Learning from mutations in a minibinder for a DUF4351 protein

The target is a DUF4351 domain-containing protein from Oscillatoriales, possibly just one domain of it.

Target sequence: MEESSFYQEIFEKGVQRGFQRGFQQGLQQALQRETSIILRLVRRRVGELEPTTEERIRALSITQWEDLAEALLDFSSPADLTAWLDNVN

Starting binder sequence: SIEAVQLDIEIRFLYLEIYELLIQLKIAKDKGGSMPEKERREKLEIAEEKYDAAVDVYKQLKKTDASKELIELLKEMLKRARKRIDELAQ

The two are predicted to dock like this:
Amino acid sequence: MEESSFYQEIFEKGVQRGFQRGFQQGLQQALQRETSIILRLVRRRVGELEPTTEERIRALSITQWEDLAEALLDFSSPADLTAWLDNVN
Amino acid sequence: SIEAVQLDIEIRFLYLEIYELLIQLKIAKDKGGSMPEKERREKLEIAEEKYDAAVDVYKQLKKTDASKELIELLKEMLKRARKRIDELAQ
Repeated sequence: MEESSFYQEIFEKGVQRGFQRGFQQGLQQALQRETSIILRLVRRRVGELEPTTEERIRALSITQWEDLAEALLDFSSPADLTAWLDNVN
Repeated sequence: SIEAVQLDIEIRFLYLEIYELLIQLKIAKDKGGSMPEKERREKLEIAEEKYDAAVDVYKQLKKTDASKELIELLKEMLKRARKRIDELAQ
């Protein structure tokens, strides 16, 4: 067994774990930012949200947020949002 | 990979930022063109810049280990954004 190979393996595993934790924190912050953006878009299009409607939007997946942003362009009223959310489930 | 995830997230941010501009343009259009033409052109230019950036990031993502399913999803998202920018530029 090569000592450099053993130390290289331990180093790579340690770096990967540390980077993974920093990455997880960065990912959470990015998702929070994206959540804030989608809620802002929805409010801009349909106005103030009921807390339960806001929670339904927060529970969507990232892809569903992008689908919602696309659908918002064609909404005419707050009822369109409720209908869209009812069909996602 | 971590690189593929970072690029994926960046494209999704750019996508939402494009739609923030498009929604503002759509609202103004629905109100009979209430937005000053200079502001309208500036927002369209920014949307184009963000779309071009998203395409550049997408090209980088295709060089990673990103799944074929993710690549196709993001490709379809960019196609939709392109169509909507074109519609609101008219």

Every structure and binding outcome here comes from prediction, and none has been measured.

Do p.Tyr15Trp and p.Asp30Asn in the binder's first helix, with p.Arg84Asp in its third, cost us any predicted binding?

Prediction: Yes, a great deal, so the starting design remains the baseline. Originally, Tyr15 rests against target Glu66, Asp30 pairs with target Arg45, and Arg84 forms salt bridges to target Glu70 and Asp74. The variant has no reliable docked structure. Removing charge pairs and putting an acid near acids may both contribute.

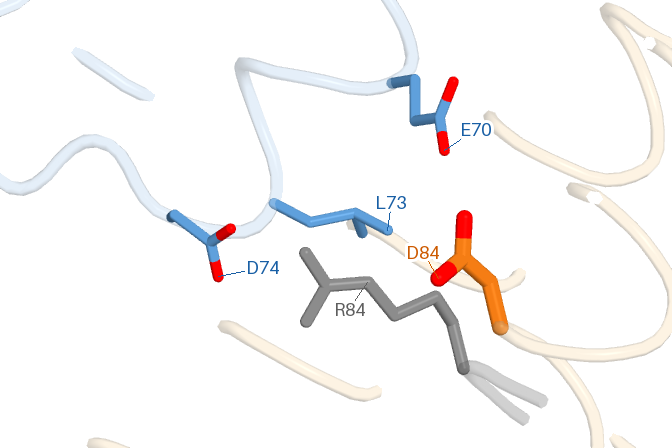
The p.Arg84Asp site with target Glu70, Leu73 and Asp74, showing the old side chain in gray, the new in orange and the target's residues in blue. The close-ups each come from a single predicted structure, whose polar contacts are dashed; the text counts only contacts that most of the models share.

Following p.Leu22Ile, p.Gln24Asp and p.Lys26Leu in the first helix, how does the binder compare with the baseline?

Prediction: It binds worse. Positions 22 and 26 still touch target Leu73, Asp24 turns a packing contact with target Arg44 into a salt bridge, and Lys26's positive charge near target Arg45 disappears. These contacts look favorable and do not explain the decline.

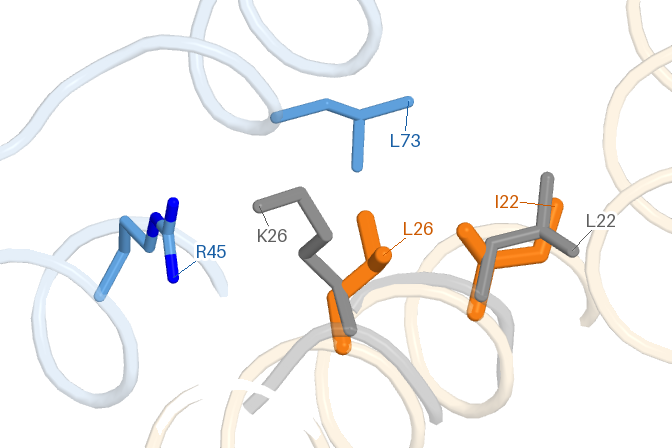
Mutations p.Lys26Leu and p.Leu22Ile beside target Arg45 and Leu73.

Do p.Tyr19Ala in the first helix and p.Leu73Met and p.Arg80Gly in the third help or hurt?

Prediction: They hurt badly, leaving no dependable pose. In the baseline, Tyr19 lies across target Ala69, Glu70 and Leu73 and hydrogen-bonds to Glu70. The binder's own Leu73 meets target Thr63, and Arg80 pairs with target Asp67. Alanine and glycine probably leave gaps, though the blame cannot be divided.

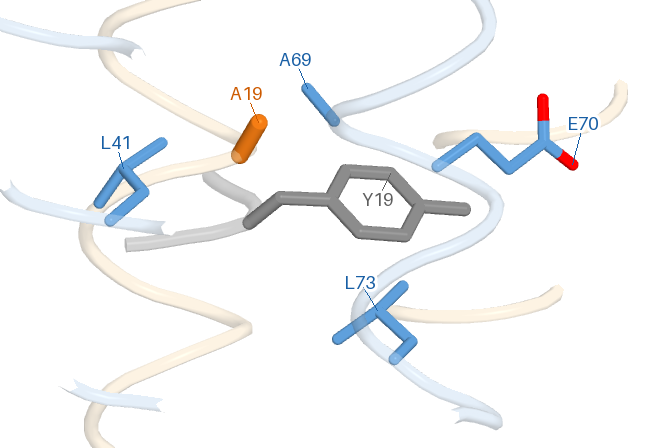
Mutation p.Tyr19Ala with target Leu41, Ala69, Glu70 and Leu73.

Is there a cost to p.Leu16Phe and p.Lys26Glu, both in the first helix?

Prediction: Yes, binding weakens. Phe16 keeps leucine's contacts with target Glu34, Ile37 and Glu66 and also reaches Ile38, Trp65 and Ala69. Glu26 removes the like charge near target Arg45 without forming a salt bridge. Binder Arg12 loses its hydrogen bond to target Thr63, so the bulkier ring may disturb the fit.

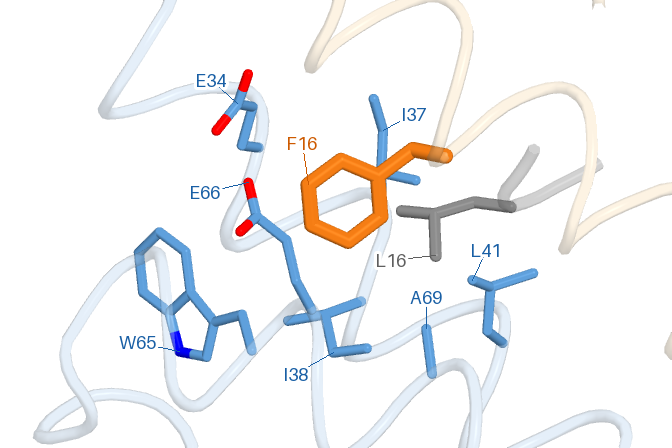
Mutation p.Leu16Phe among target Glu34, Ile37, Ile38, Trp65, Glu66 and Ala69.

After p.Arg84Pro alone, how does the binder compare?

Prediction: It binds comparably, and the baseline stands. Proline keeps contact with target Leu73 but gives up the salt bridges to Glu70 and Asp74. Binder Tyr15 and Arg80 form new polar contacts with target Glu70, which may compensate.

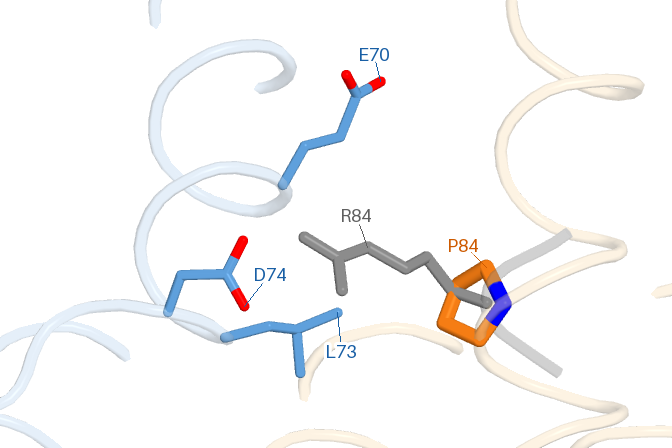
Mutation p.Arg84Pro with target Glu70, Leu73 and Asp74.

Does p.Arg84Ala, at the same position, help or hurt?

Prediction: It hurts. The same bridges vanish and the same substitutes appear, but alanine only grazes target Leu73, and binder Arg80 lets go of target Asp67. Those further losses may be what separates alanine from proline.

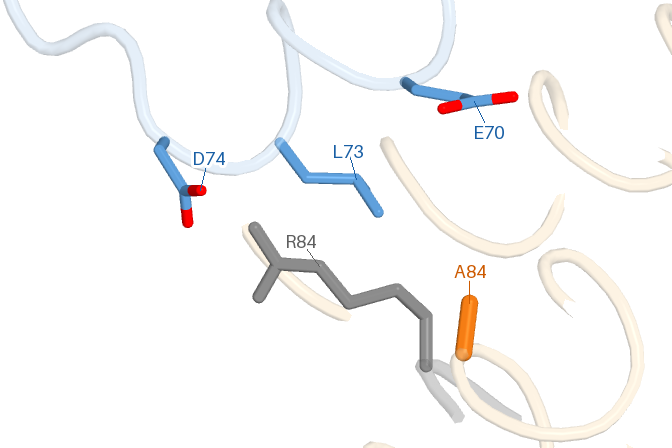
Mutation p.Arg84Ala with target Glu70, Leu73 and Asp74.

Do we pay anything for p.Gln6Ser and p.Glu20Gly in the first helix?

Prediction: No, binding holds about level, and the baseline is unchanged. Ser6 loses a faint contact with target Phe23. Gly20 gives up salt bridges to target Arg40 and Arg44 and most of the contact with Leu41. The contacts do not explain this tolerance, which suggests those bridges are dispensable here.

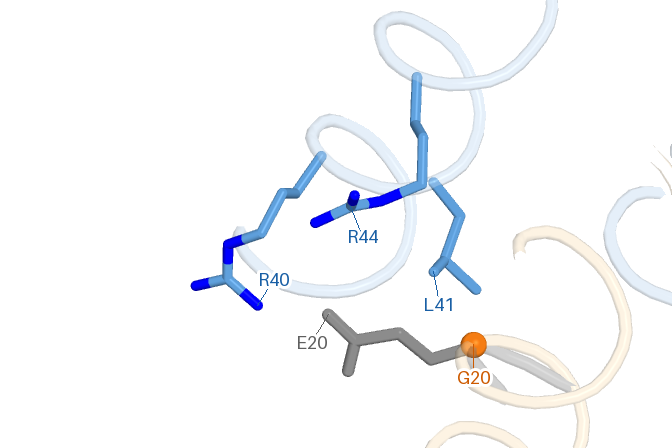
Mutation p.Glu20Gly with target Arg40, Leu41 and Arg44.

With p.Ile2Gln, p.Val5Thr and p.Glu20Asp in the first helix, where does the binder stand?

Prediction: It binds better and becomes the baseline. Gln2 keeps isoleucine's contacts with target Phe19 and Phe23 and adds a hydrogen bond to Gln20. Thr5 still meets target Phe23, and the shorter Asp20 still bridges target Arg40 and Arg44. Binder Glu10 also pairs with target Arg33. Adding polar contacts while preserving packing may explain the gain, but no mutation is tested alone.

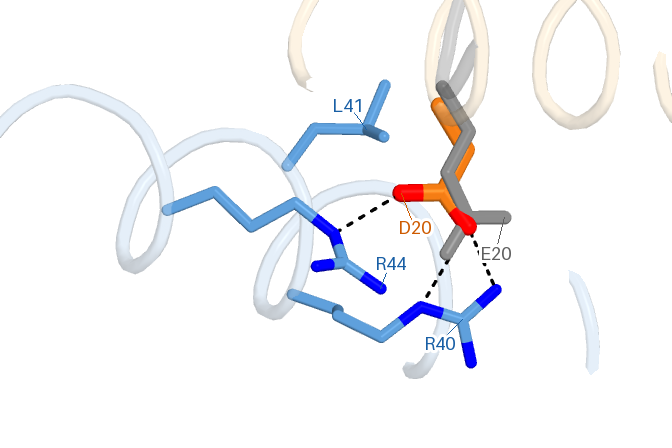
Mutation p.Glu20Asp with target Arg40, Leu41 and Arg44.

Are p.Glu10Lys and p.Glu17Lys in the first helix, with p.Arg84Tyr, a help or a hindrance?

Prediction: They hurt severely, and no trustworthy pose emerges. Glu10 had paired with target Arg33, Glu17 had brushed target Ile37, and Arg84 had bridged target Glu70 and Asp74. The lysines plausibly repel this arginine-rich target helix, while tyrosine cannot form salt bridges.

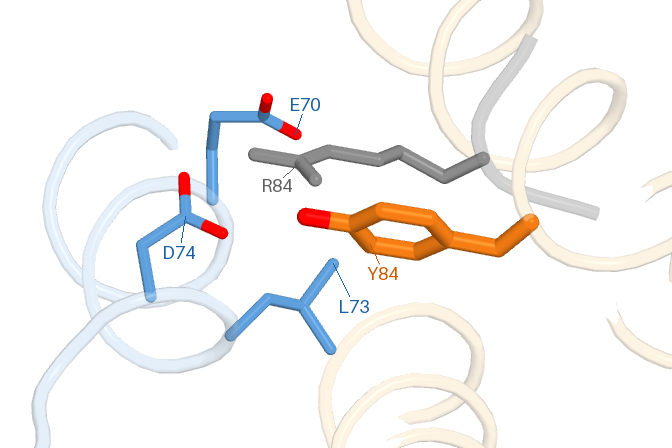
Mutation p.Arg84Tyr with target Glu70, Leu73 and Asp74, the variant laid onto the earlier design's pose.

Does p.Tyr19Arg, midway along the first helix, cost us anything?

Prediction: Yes, much binding is lost. Arginine turns the hydrogen bond with target Glu70 into a salt bridge and still touches Ala69, but loses Leu73. Binder Glu10 and Arg12 also lose contacts. This single mutation suggests that the tyrosine's broad ring suits the site better than a charge does.

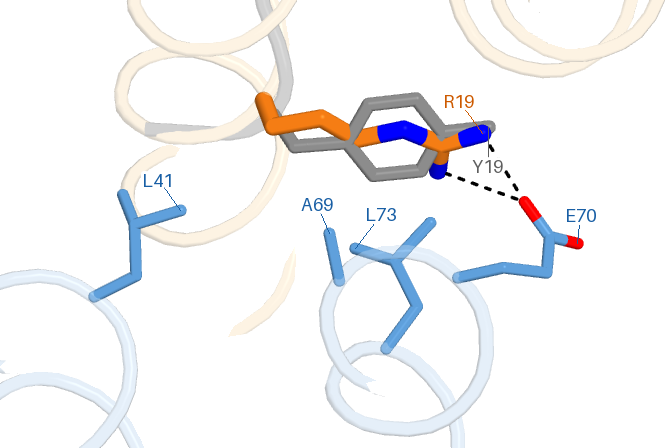
Mutation p.Tyr19Arg with target Leu41, Ala69, Glu70 and Leu73.

Following p.Tyr15Met in the first helix and p.Met77Ser in the third, how does the binder compare?

Prediction: It binds better, and both mutations join the baseline. Met15 lies against target Glu66 as tyrosine did, while Ser77 replaces methionine's packing on that residue with a hydrogen bond. Binder Arg80 gains a bridge to target Glu70, although Tyr19's hydrogen bond and Glu10's bridge disappear. A small hydroxyl may suit the target's carboxylate, but the mutations share the credit.

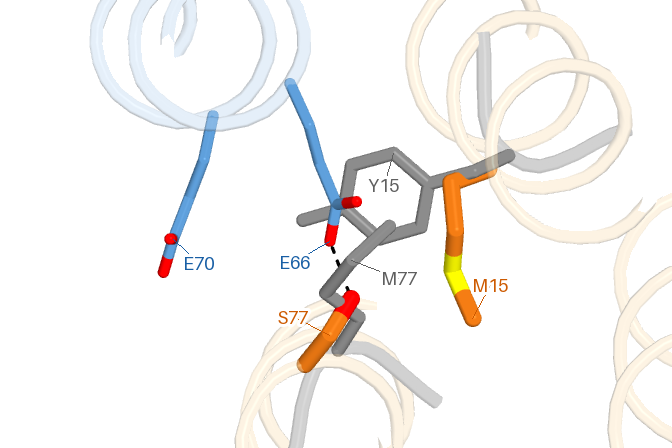
Mutations p.Tyr15Met and p.Met77Ser beside target Glu66 and Glu70.

Does p.Gln6Glu, early in the first helix, help or hurt?

Prediction: Neither, so the baseline keeps glutamine. Both side chains, similar in shape, rest against target Phe23, and the added charge finds no partner.

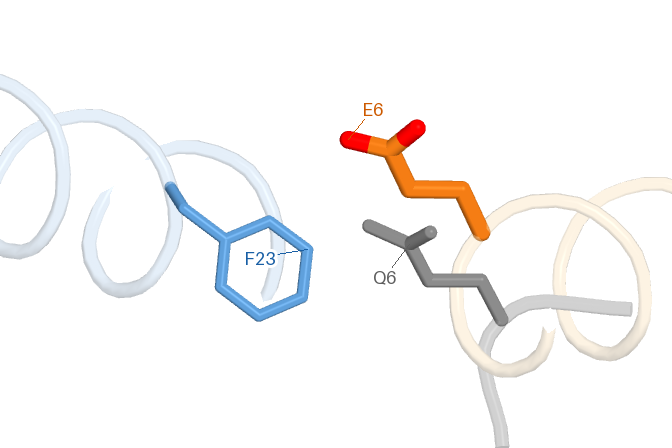
Mutation p.Gln6Glu beside target Phe23.

Do p.Leu16Tyr, p.Gln24Ile and p.Lys26Met in the first helix come at a price?

Prediction: Yes, binding falls. Tyr16 keeps target Glu34 and Ile37, hydrogen-bonds to Glu34 and reaches Ala69. Ile24 still meets target Arg44, and Met26 removes the like charge but only skims target Arg45 and Leu73. An aromatic ring at 16 again accompanies a decline, perhaps through crowding, though position 26 changes both times too.

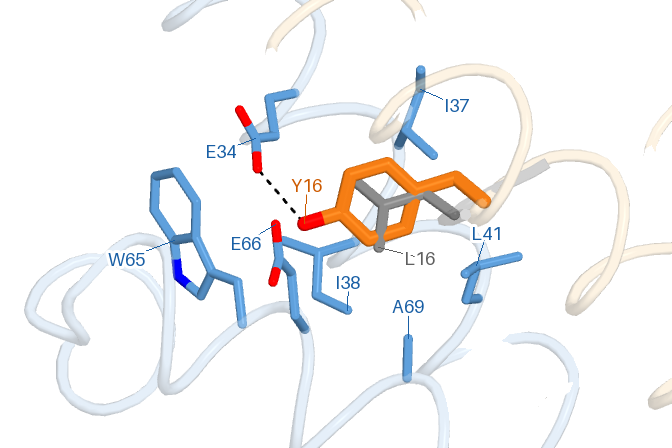
Mutation p.Leu16Tyr among target Glu34, Ile37, Ile38, Trp65, Glu66 and Ala69.

After p.Leu74Arg in the third helix, how does the binder measure up?

Prediction: It binds better and is the new baseline. Leucine had no stable target contact, whereas arginine forms a salt bridge to target Glu66. Binder Arg12 leaves target Thr63 and pairs with Glu34, while Ile9 shifts from target Leu27 to Ala30. The gain belongs to this mutation, probably through its added charge pair.

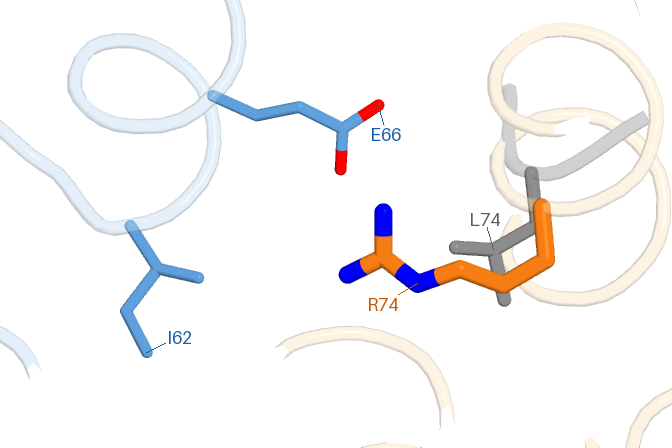
Mutation p.Leu74Arg with target Ile62 and Glu66.

Does p.Arg80Glu, further along that helix, help or hurt?

Prediction: It hurts. Salt bridges to target Asp67 and Glu70 give way to a negative charge beside Glu70, and binder Met15 and Ser77 lose target Glu66. Repulsion from this acidic patch is the likely cause.

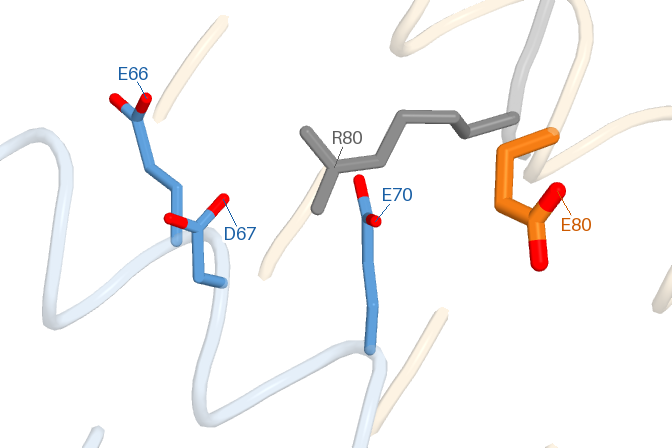
Mutation p.Arg80Glu with target Glu66, Asp67 and Glu70.

Do p.Tyr19Phe and p.Leu22Trp in the first helix, with p.Arg84Lys, cost us anything?

Prediction: Yes, the loss is large. Phe19 keeps tyrosine's packing partners, and Trp22 still meets target Leu73. Lys84 retains target Leu73 and Asp74 but loses Glu70, and contacts shift around binder Gln2, Arg12 and Met15. These modest differences do not account for so steep a fall.

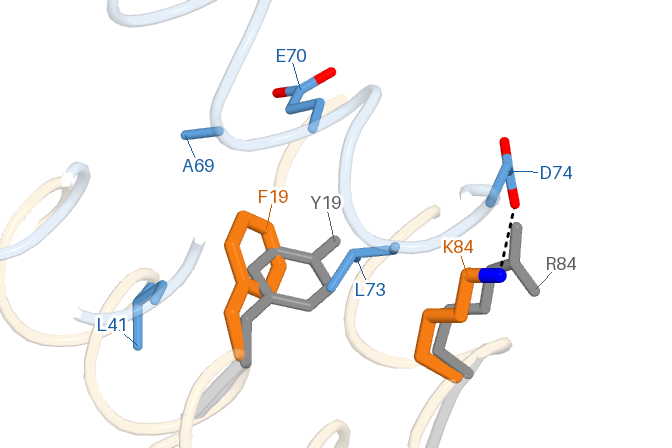
Mutations p.Tyr19Phe and p.Arg84Lys with target Ala69, Glu70, Leu73 and Asp74, the old binder laid onto the new pose.

Following p.Arg84Glu, how does the binder compare with the baseline?

Prediction: It binds worse. Glutamate still touches target Leu73 but cannot bridge Glu70 or Asp74. Binder Arg80 loses target Asp67, and Met15 and Ser77 lose target Glu66. Since proline is tolerated without the bridges, the added negative charge and these wider losses may matter more.

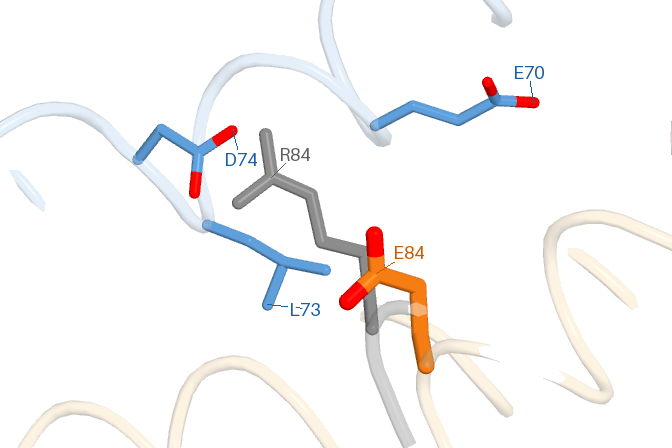
Mutation p.Arg84Glu with target Glu70, Leu73 and Asp74.

Do p.Phe13Tyr, p.Tyr19Met and p.Gln24Leu in the first helix help or hurt?

Prediction: They hurt greatly. Tyr13 gains a hydrogen bond to the backbone of target Ala30 but loses Ile37. Met19 keeps target Ala69 while losing Glu70 and Leu73, and Leu24 stays against target Arg44. Thinner packing at 13 and 19 is a plausible cause.

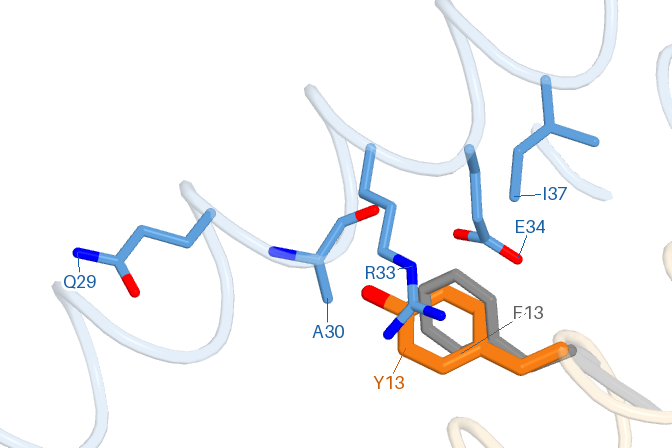
Mutation p.Phe13Tyr with target Ala30, Arg33, Glu34 and Ile37.

The best design carries p.Ile2Gln, p.Val5Thr, p.Tyr15Met, p.Glu20Asp, p.Leu74Arg and p.Met77Ser. It is predicted to bind far better than the starting design, with a confidently modelled interface.

Final binder sequence: SQEATQLDIEIRFLMLEIYDLLIQLKIAKDKGGSMPEKERREKLEIAEEKYDAAVDVYKQLKKTDASKELIELRKESLKRARKRIDELAQ

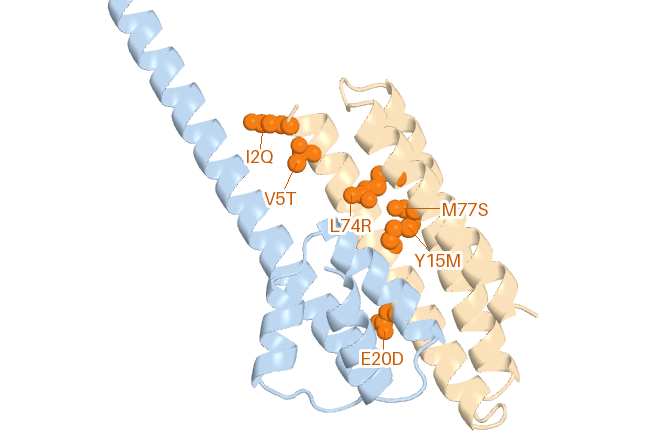
The whole final complex, with the target pale blue, the binder pale orange and side chains that differ from the start as orange spheres.

The predictions favor a first helix that lays hydrophobic side chains along the target: Phe13 and Leu16 against target Ile37, Tyr19 across target Ala69, Glu70 and Leu73, and the untested Ile23 against target Leu41, Leu72 and Leu73. Tyrosine at 19 has the firmest support, since every variant replacing it fares far worse, although only arginine is tried alone. Polar Gln2 and Thr5 are accepted against the target's phenylalanines, while Asp20 and Asp30 face its arginines, though position 20 appears forgiving.

On the third helix, the predictions favor arginines at 74, 80 and 84, facing target Glu66, Asp67, Glu70 and Asp74, with Ser77 and the first helix's Met15 beside target Glu66. They disfavor acids at 80 and 84 and alanine at 84 and, on evidence from combined mutations only, larger rings at 16 and lysines at 10 and 17. An extra contact alone is no assurance of better predicted binding.